Mutating a nanobody against a DUF2097 domain protein

The most distinctive residue of this site was a leucine on a beta strand, offering both a hydrophobic side chain and a backbone that another strand could pair with. It belonged to the target, a DUF2097 domain-containing protein from Methanobacteriaceae, and the binder was a 121-residue nanobody. All structures here were modelled, and the effects on binding are estimates from those models that no experiment has tested.

Target sequence: MEKILKMDCDEAISYVKDNVNDYDYLELSYNRVFTPGEVISVETDHLKGKDVCNVMIQVKGDTVRNTILIDLEEVKDDLIEMRHVPKDKEEGILIEIERCEI

Starting nanobody: EVQLVESGGGLVQAGGSLRLSCAASGRTSSIIVVGWFRQAPGKERTFVARISLSDDSTYYADSVKGRFTISRDNAKNTVYLQMNSLKPEDTAIYYCAAFVKVGRAILQAYWGQGTQVTVSS

Folding the sequences together gives this model.
Amino acid sequence: MEKILKMDCDEAISYVKDNVNDYDYLELSYNRVFTPGEVISVETDHLKGKDVCNVMIQVKGDTVRNTILIDLEEVKDDLIEMRHVPKDKEEGILIEIERCEI
Amino acid sequence: EVQLVESGGGLVQAGGSLRLSCAASGRTSSIIVVGWFRQAPGKERTFVARISLSDDSTYYADSVKGRFTISRDNAKNTVYLQMNSLKPEDTAIYYCAAFVKVGRAILQAYWGQGTQVTVSS
Repeated sequence: MEKILKMDCDEAISYVKDNVNDYDYLELSYNRVFTPGEVISVETDHLKGKDVCNVMIQVKGDTVRNTILIDLEEVKDDLIEMRHVPKDKEEGILIEIERCEI
Repeated sequence: EVQLVESGGGLVQAGGSLRLSCAASGRTSSIIVVGWFRQAPGKERTFVARISLSDDSTYYADSVKGRFTISRDNAKNTVYLQMNSLKPEDTAIYYCAAFVKVGRAILQAYWGQGTQVTVSS
């Protein structure tokens, strides 16, 4: 049975940094955009005084040309939901996100 | 539309060096990030290095840190991957990818055809 977690936007970024691995399945819902796909990499860094959480996702489809790179720190105020399925699991984790401050 | 051509691949002995080039043409002003990836036989394509064209910040996979350097030539729309201290495990087809902005904080990849690098012992 799918597990449901509720958290704010900063906790959601931390979840990705701590729990999402290469080749896990991840669905992102932000600003009326739905991005489902396989995680190719997660890059976390602190560049020029700014936190970065870059997720490279091969969007659900049939070609490498559907690969995107998204900085979750830049869109965290628009994140409303994520769904994470670890690569060795059948059941996912649904993450409902409380929006950050306007 | 963006087109990419990789060059500079070849056969090299372990411990040697090689420089790959990724030449971009077409709508090159839309490119925000250029990255290098590699795919060994029977394996999935994996990240090697990338460079931001806005501020020249770089990021490397742990397996190549200290050995590989990504750089660019502003005048030639070309990104380079300098590969030093090569090991047989670096053998792969190397692809460059140009990442073009398609939304807020979202980049889409355009891929080259790849160049073969073979490191013999």

Numbering runs sequentially along each chain and follows no antibody scheme. That leucine was the target's Leu69. In the starting model, CDR3 ran alongside its strand, with nanobody residues Ala105, Leu107 and Ala109 making backbone hydrogen bonds to target residues Asp71, Leu69 and Thr67. The nanobody's Arg104 formed salt bridges with Asp77 and Asp78 in a target helix, while CDR2 faced the target's Glu43 and Lys48. Each variant carried one nanobody mutation and was compared with the running best, initially this design.

Engineered into the running best, the Asp55 to Ser mutation in CDR2 was predicted to tighten binding. The aspartate had formed a salt bridge with the target's Lys48, whereas the serine had no steady partner. Elsewhere, the nanobody's Phe99 gained contact with the target's Thr67, and its Glu44 and Gln108 each lost a contact. Perhaps shedding a negative charge near an acidic surface was worth more than the salt bridge, though the contacts did not settle this. Ser55 was carried forward.

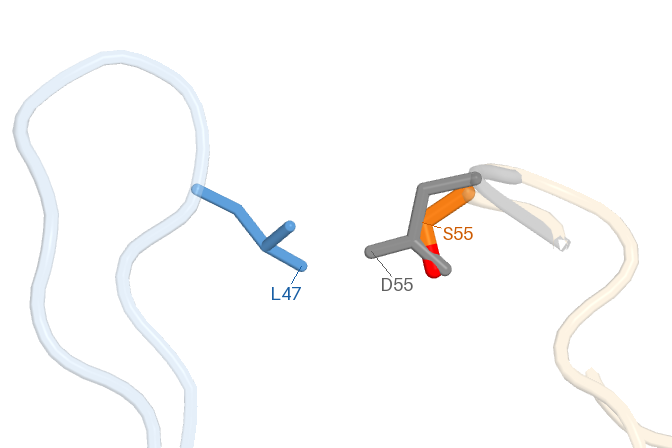
Asp55 to Ser near target Leu47, with the old binder laid onto the new pose, the old side chain in gray, the new one in orange and target residues in blue. Here and below, any dashes link polar atoms that lie close in one sampled model; the text goes by what most predictions agree on, which may be fewer bonds.

Ala105 to Gly, in CDR3, made predicted binding stronger. The alanine had touched the target's Asp71 and Glu74 as well as making its backbone hydrogen bond to Asp71, and glycine kept only the hydrogen bond. Since removing a methyl group helped, the loop probably had very little room here, or preferred a backbone shape that glycine adopts more easily. Gly105 joined the running best.

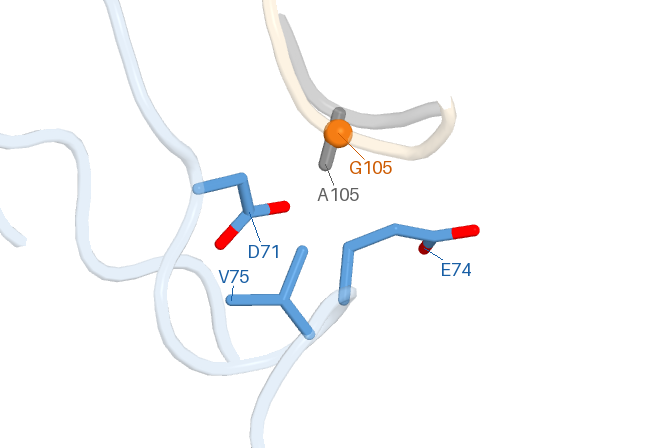
Ala105 to Gly, with target residues Asp71, Glu74 and Val75.

As for Arg50 to Asn, in CDR2, the binder ended up binding about as well as before in the prediction. Arginine's salt bridge with the target's Glu43 disappeared, and the shorter asparagine only grazed Glu43 and Met56. The charge pair apparently contributed little on balance, as can happen when both partners are also well solvated by water. Arg50 stayed.

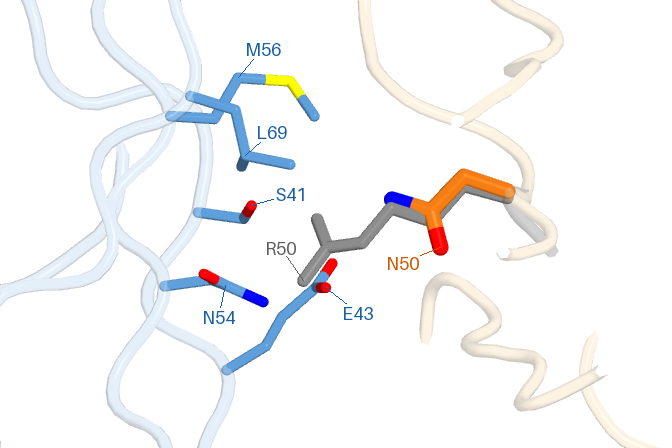
Arg50 to Asn, with target residues including Ser41, Glu43 and Met56.

Introduced into CDR2 of the running best, Tyr59 to Asp loosened predicted binding. The tyrosine had rested against the target's Glu43, and the aspartate put a negative charge beside that same glutamate. Trading a ring's contact for repulsion was the likely cost, and a new backbone hydrogen bond from the nanobody's Arg45 to the target's Tyr23 did not make up for it. Tyr59 was retained.

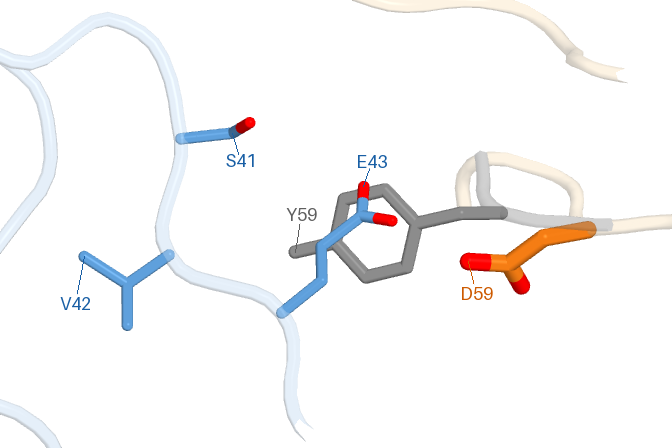
Tyr59 to Asp, with target residues Ser41, Val42 and Glu43.

Gly105 to Arg made predicted binding much weaker. Glycine had held the CDR3 backbone against the target's Asp71, but with arginine the complex could not be modelled reliably, so there were no new contacts to read. A positive charge might seem suited to the nearby acidic residues, yet such a long side chain probably had nowhere to go. The mutation was dropped.

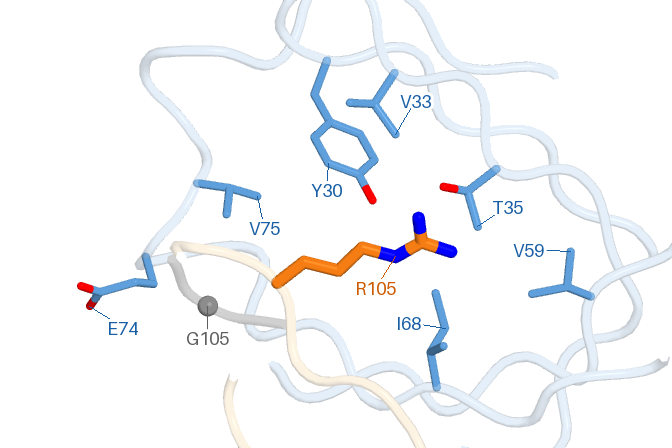
Gly105 to Arg, with the variant laid onto the earlier design's pose among target residues including Tyr30, Glu74 and Val75.

With Ala109 to Asp, further along CDR3, the binder was predicted to end up binding far worse. The alanine had lain against the target's Thr67 and shared a backbone hydrogen bond with it, while the variant found no convincing placement. A carboxylate pressed against that strand would plausibly be both crowded and cut off from water. Ala109 remained.

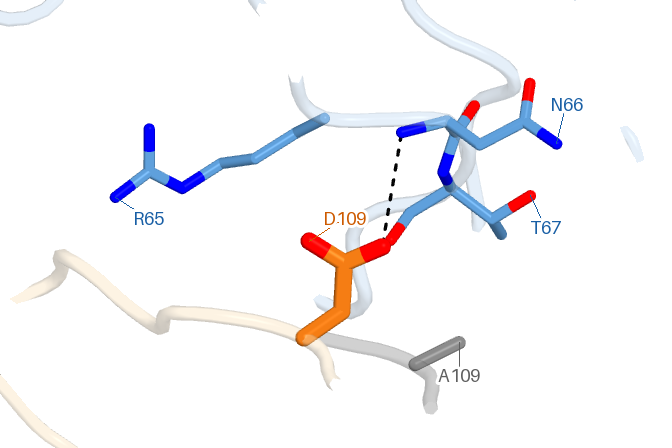
Ala109 to Asp, with target residues Arg65, Asn66 and Thr67.

Built into the running best, the Gly105 to Asn mutation sharply loosened predicted binding. No trustworthy pose replaced the one in which glycine bonded to the target's Asp71. Asparagine is neutral and can often take up backbone shapes favored by glycine, so this result pointed toward a lack of space as the problem. Glycine was kept.

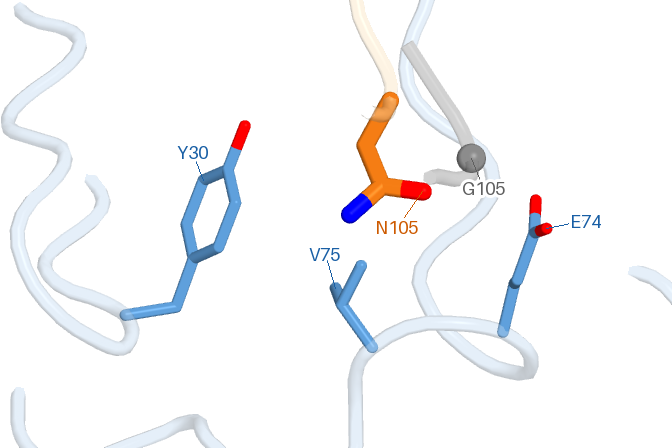
Gly105 to Asn, with target residues Tyr30, Glu74 and Val75.

Gly105 to Ser made binding much weaker in the prediction. Again the model could not place the binder with confidence, leaving the hydrogen bond to the target's Asp71 in doubt. Serine is only one oxygen larger than the alanine that had been tolerated here, which suggested a very tight fit with no place for a hydroxyl. The running best was unchanged.

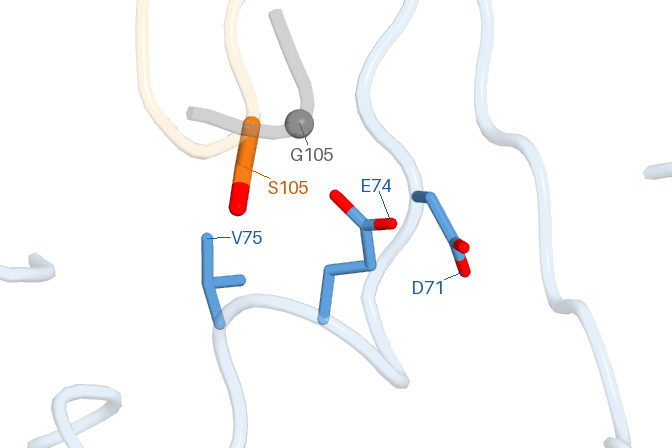
Gly105 to Ser, with target residues Asp71, Glu74 and Val75.

As for Arg50 to Gly, the binder's predicted binding ended up far worse, and no dependable pose emerged. Losing the salt bridge to the target's Glu43 could hardly be the whole reason, because asparagine had given it up at no clear cost. More likely, having no side chain left a gap or made the strand at the base of CDR2 too flexible. Arg50 was kept.

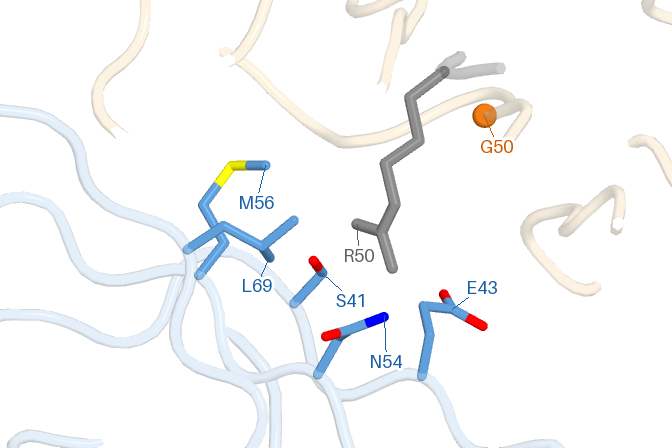
Arg50 to Gly, with target residues including Glu43, Met56 and Leu69.

Engineered into CDR3 of the running best, the Leu107 to Phe mutation greatly tightened predicted binding. Both residues lay against the target's Leu69 and made a backbone hydrogen bond to it, so the visible differences were elsewhere. The nanobody's Ile32 and Val33 now also reached Leu69, and its Phe37 moved from the target's Met56 to Ile40, while its Tyr59 left the target's Glu43 and its Gln108 left Ile68. The larger ring seemed to reseat the binder so that a fuller hydrophobic cluster closed around Leu69. Phe107 was carried forward.

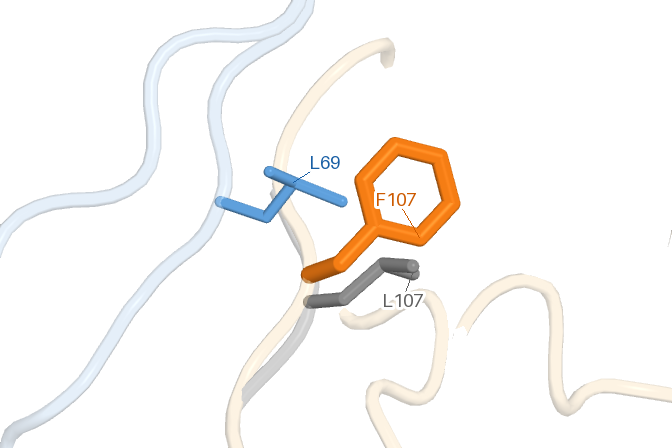
Leu107 to Phe, with target residue Leu69.

Ala109 to Gln made predicted binding much weaker. In place of alanine's close fit and backbone bond with the target's Thr67, there was no reliable pose. Glutamine carries no charge, so the earlier aspartate result was probably not due to charge alone, and a protruding polar side chain looked like the shared problem. Alanine stayed.

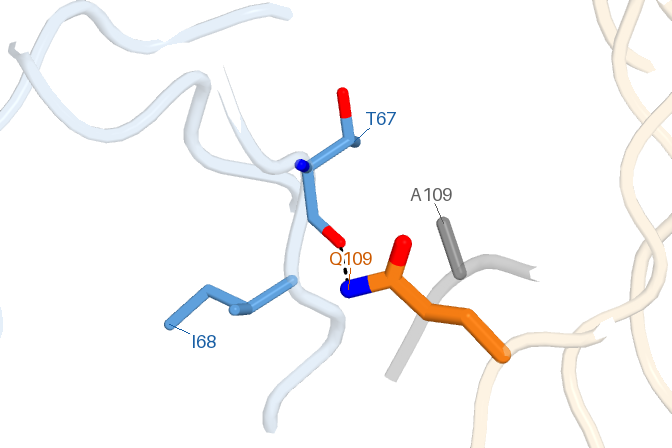
Ala109 to Gln, with target residues Thr67 and Ile68.

With Ala109 to Pro, the binder was expected to end up binding about as well as before. Proline still sat against the target's Thr67 but lost the backbone hydrogen bond, consistent with its lack of an amide hydrogen. The nanobody's Lys101 and Gly105 gained a salt bridge and a backbone hydrogen bond, respectively, to the target's Glu74, and its Ile106 gained contact with Ile68. These may have offset the loss, and a compact, nonpolar residue appeared to be what the position needed. With no clear gain, Ala109 was retained.

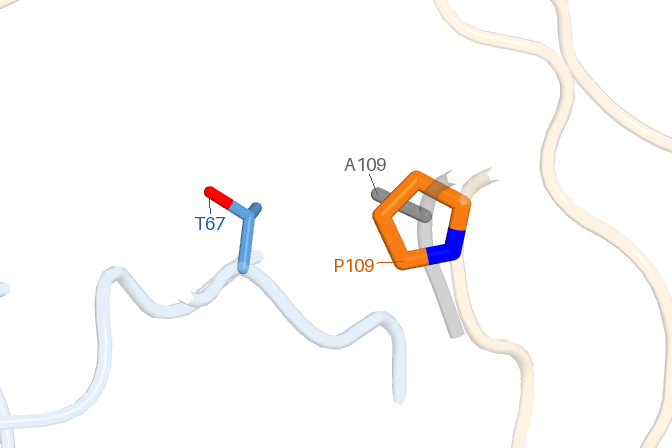
Ala109 to Pro, with target residue Thr67.

Placed in the running best, the Tyr59 to His mutation tightened predicted binding. By this stage the tyrosine was hydrogen bonded to the target's Asp22 and touching Ser41. Histidine preserved both contacts and added a hydrogen bond to the backbone of the target's Ile40. Its smaller ring, with two nitrogens available for hydrogen bonding, probably matched this polar patch better. His59 became part of the running best.

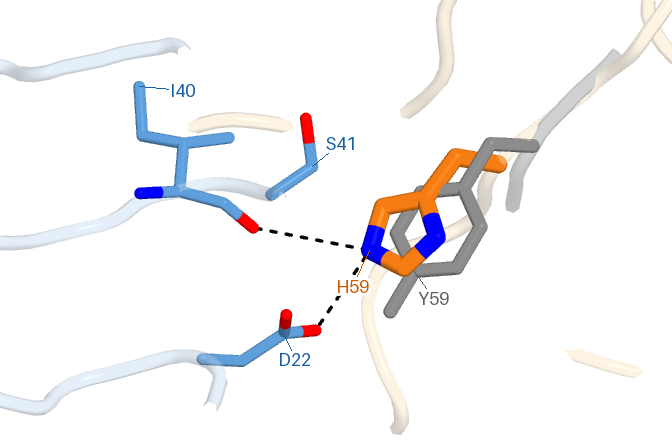
Tyr59 to His, with target residues Asp22, Ile40 and Ser41.

Ser52 to Thr, in CDR2, made no real difference to predicted binding. The serine had no steady contact with the target, while the threonine touched Glu43 and hydrogen bonded to it. The nanobody's Ser57 already bonded to that glutamate, and a further polar contact may only have replaced one with water. Ser52 stayed.

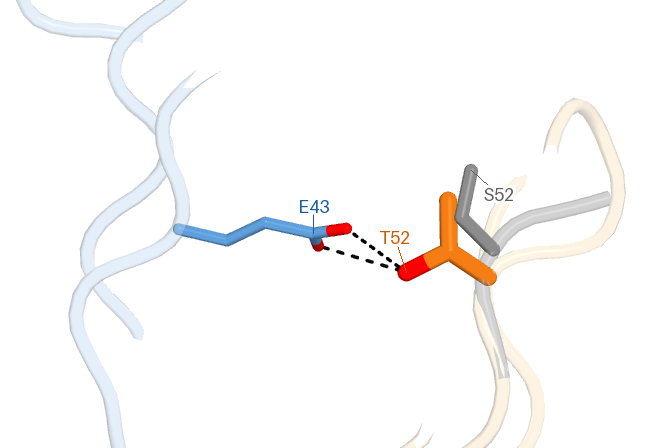
Ser52 to Thr, with target residue Glu43.

As for Phe99 to Leu, in CDR3, the binder ended up binding far worse in the prediction. The phenylalanine had spanned the target's Met56, Thr67, Ile68 and Leu69, but leucine reached only Leu69, and the pose shifted. The nanobody's Ile32 and Val33 came off Leu69 and its Phe37 came off Ile40, with new contacts to the target's Tyr23 and Ile68 failing to compensate. The broad ring appeared to anchor the hydrophobic center, and Phe99 was kept.

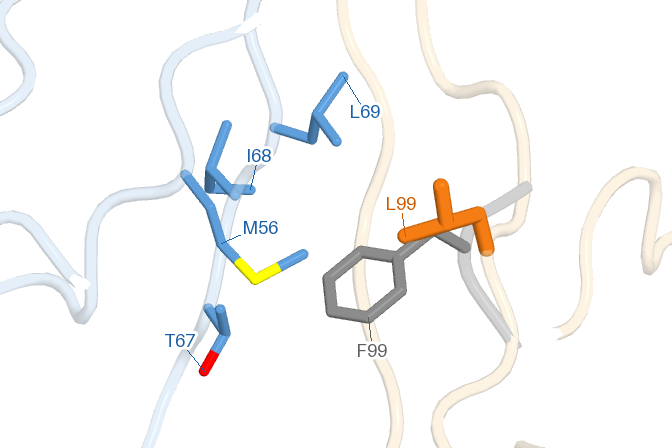
Phe99 to Leu, with target residues Met56, Thr67, Ile68 and Leu69.

Engineered into CDR1 of the running best, the Val33 to Trp mutation greatly loosened predicted binding. Valine had touched the target's Leu69, whereas tryptophan made no steady contact with the target at all. The nanobody's Ile32 also lost Leu69, its Ser57 lost the bond to Glu43, and its Phe37 slipped from Ile40 back to Met56, although its Trp111 picked up Thr67. The indole was probably too bulky for the cluster and disturbed its neighbors. Val33 remained.

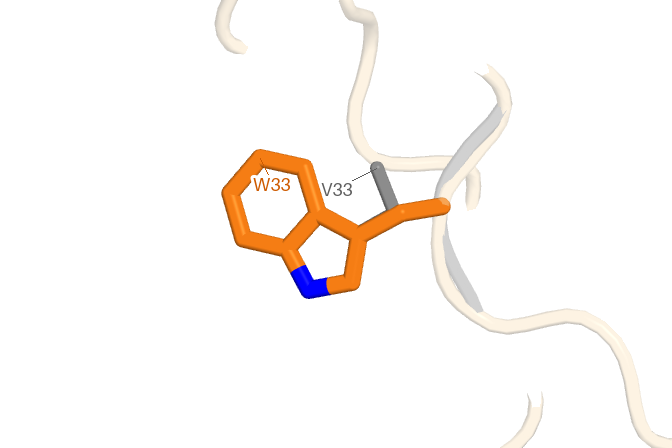
Val33 to Trp, with the old binder laid onto the new pose and no target residue close enough to be drawn.

Gly105 to Thr made predicted binding much weaker. As with the other polar replacements for the glycine facing the target's Asp71, the model gave no credible pose. Threonine branches right next to the backbone, which would be especially awkward in the cramped space inferred here. Gly105 stayed.

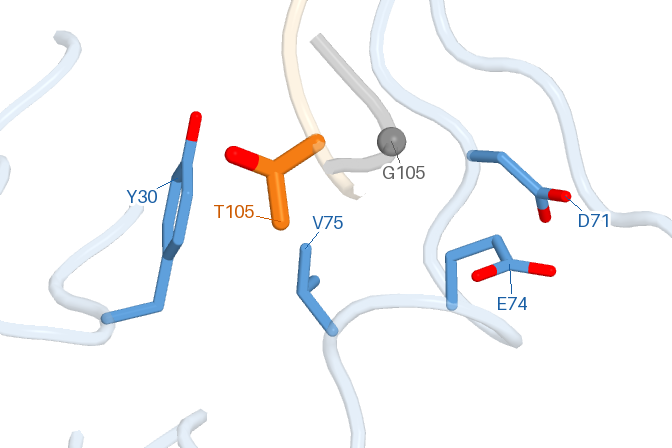
Gly105 to Thr, with target residues Tyr30, Asp71, Glu74 and Val75.

With Phe107 to Leu, which restored the starting residue, the binder was predicted to end up binding far worse. Leucine kept both the backbone bond and the contact with the target's Leu69. However, the nanobody's Ile32 lost Leu69 and its Phe37 lost Ile40, while its Ser57 switched from the target's Glu43 to Asp45 and its Phe47 gained Met56. This reversal supported the idea that the ring organized the surrounding contacts, now with His59 present as well. Phe107 was retained.

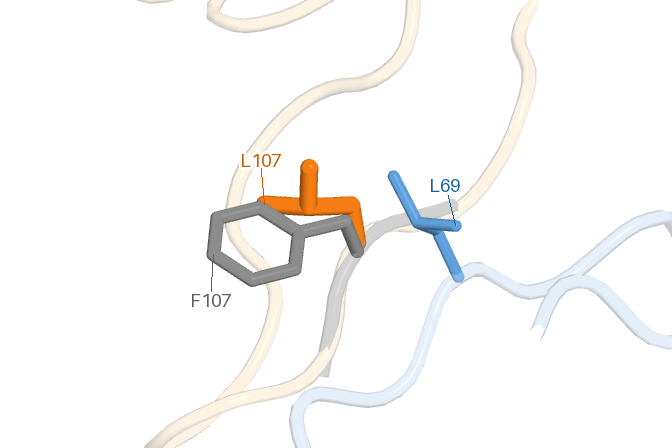
Phe107 to Leu, with target residue Leu69.

Introduced into the running best, the His59 to Asp mutation loosened predicted binding. The hydrogen bonds to the target's Asp22 and Ile40 were both lost, and the aspartate only brushed Ser41. The nanobody's Arg50 also lost contact with the target's Met56, while its Ser55 gained Leu47. As when it replaced tyrosine, a short, negatively charged side chain seemed a poor substitute for a ring on this acidic surface. His59 was kept.

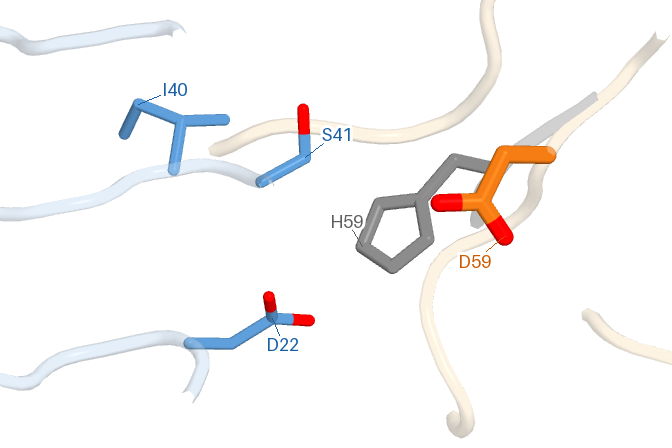
His59 to Asp, with target residues Asp22, Ile40 and Ser41.

The best design overall therefore carried Asp55 to Ser, Tyr59 to His, Ala105 to Gly and Leu107 to Phe. It was predicted to bind far better than the starting nanobody, and its interface was modelled with confidence.

Final nanobody: EVQLVESGGGLVQAGGSLRLSCAASGRTSSIIVVGWFRQAPGKERTFVARISLSSDSTHYADSVKGRFTISRDNAKNTVYLQMNSLKPEDTAIYYCAAFVKVGRGIFQAYWGQGTQVTVSS

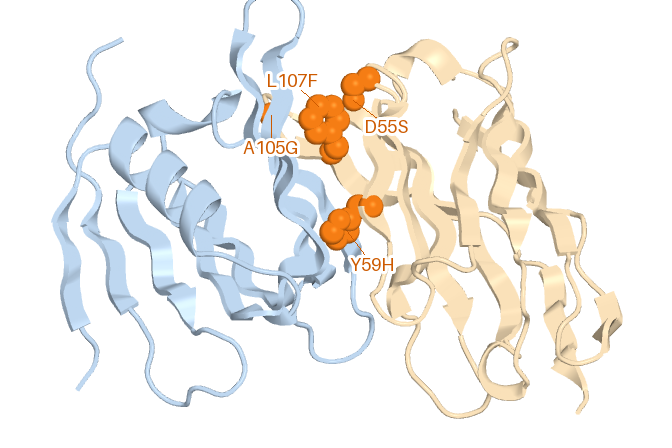
The whole final complex, with the target in pale blue, the binder in pale orange and the side chains that differ from the start as orange spheres.

For this target, the predictions favored a CDR3 paired backbone to backbone with the target's Thr67, Leu69 and Asp71, and a hydrophobic cluster around Leu69. On the nanobody, that meant phenylalanine at 99 and 107, a modest side chain such as valine at 33, glycine at 105, and a compact nonpolar residue, alanine or proline, at 109. Nanobody Arg104 and Ile106 also met the target's acidic helix and its Tyr30 and Ile70, respectively, but neither was varied, so their importance remained untested.

In CDR2, the predictions favored histidine at 59 for hydrogen bonds to the target's Asp22 and Ile40, and serine at 55, which bonded to the target's Asp45 in the final model. Position 50 accepted arginine or asparagine, and position 52 serine or threonine. The models argued against aspartate at 55 or 59, glycine at 50, tryptophan at 33, leucine in place of either CDR3 phenylalanine, protruding polar side chains at 109, and anything larger than alanine at 105.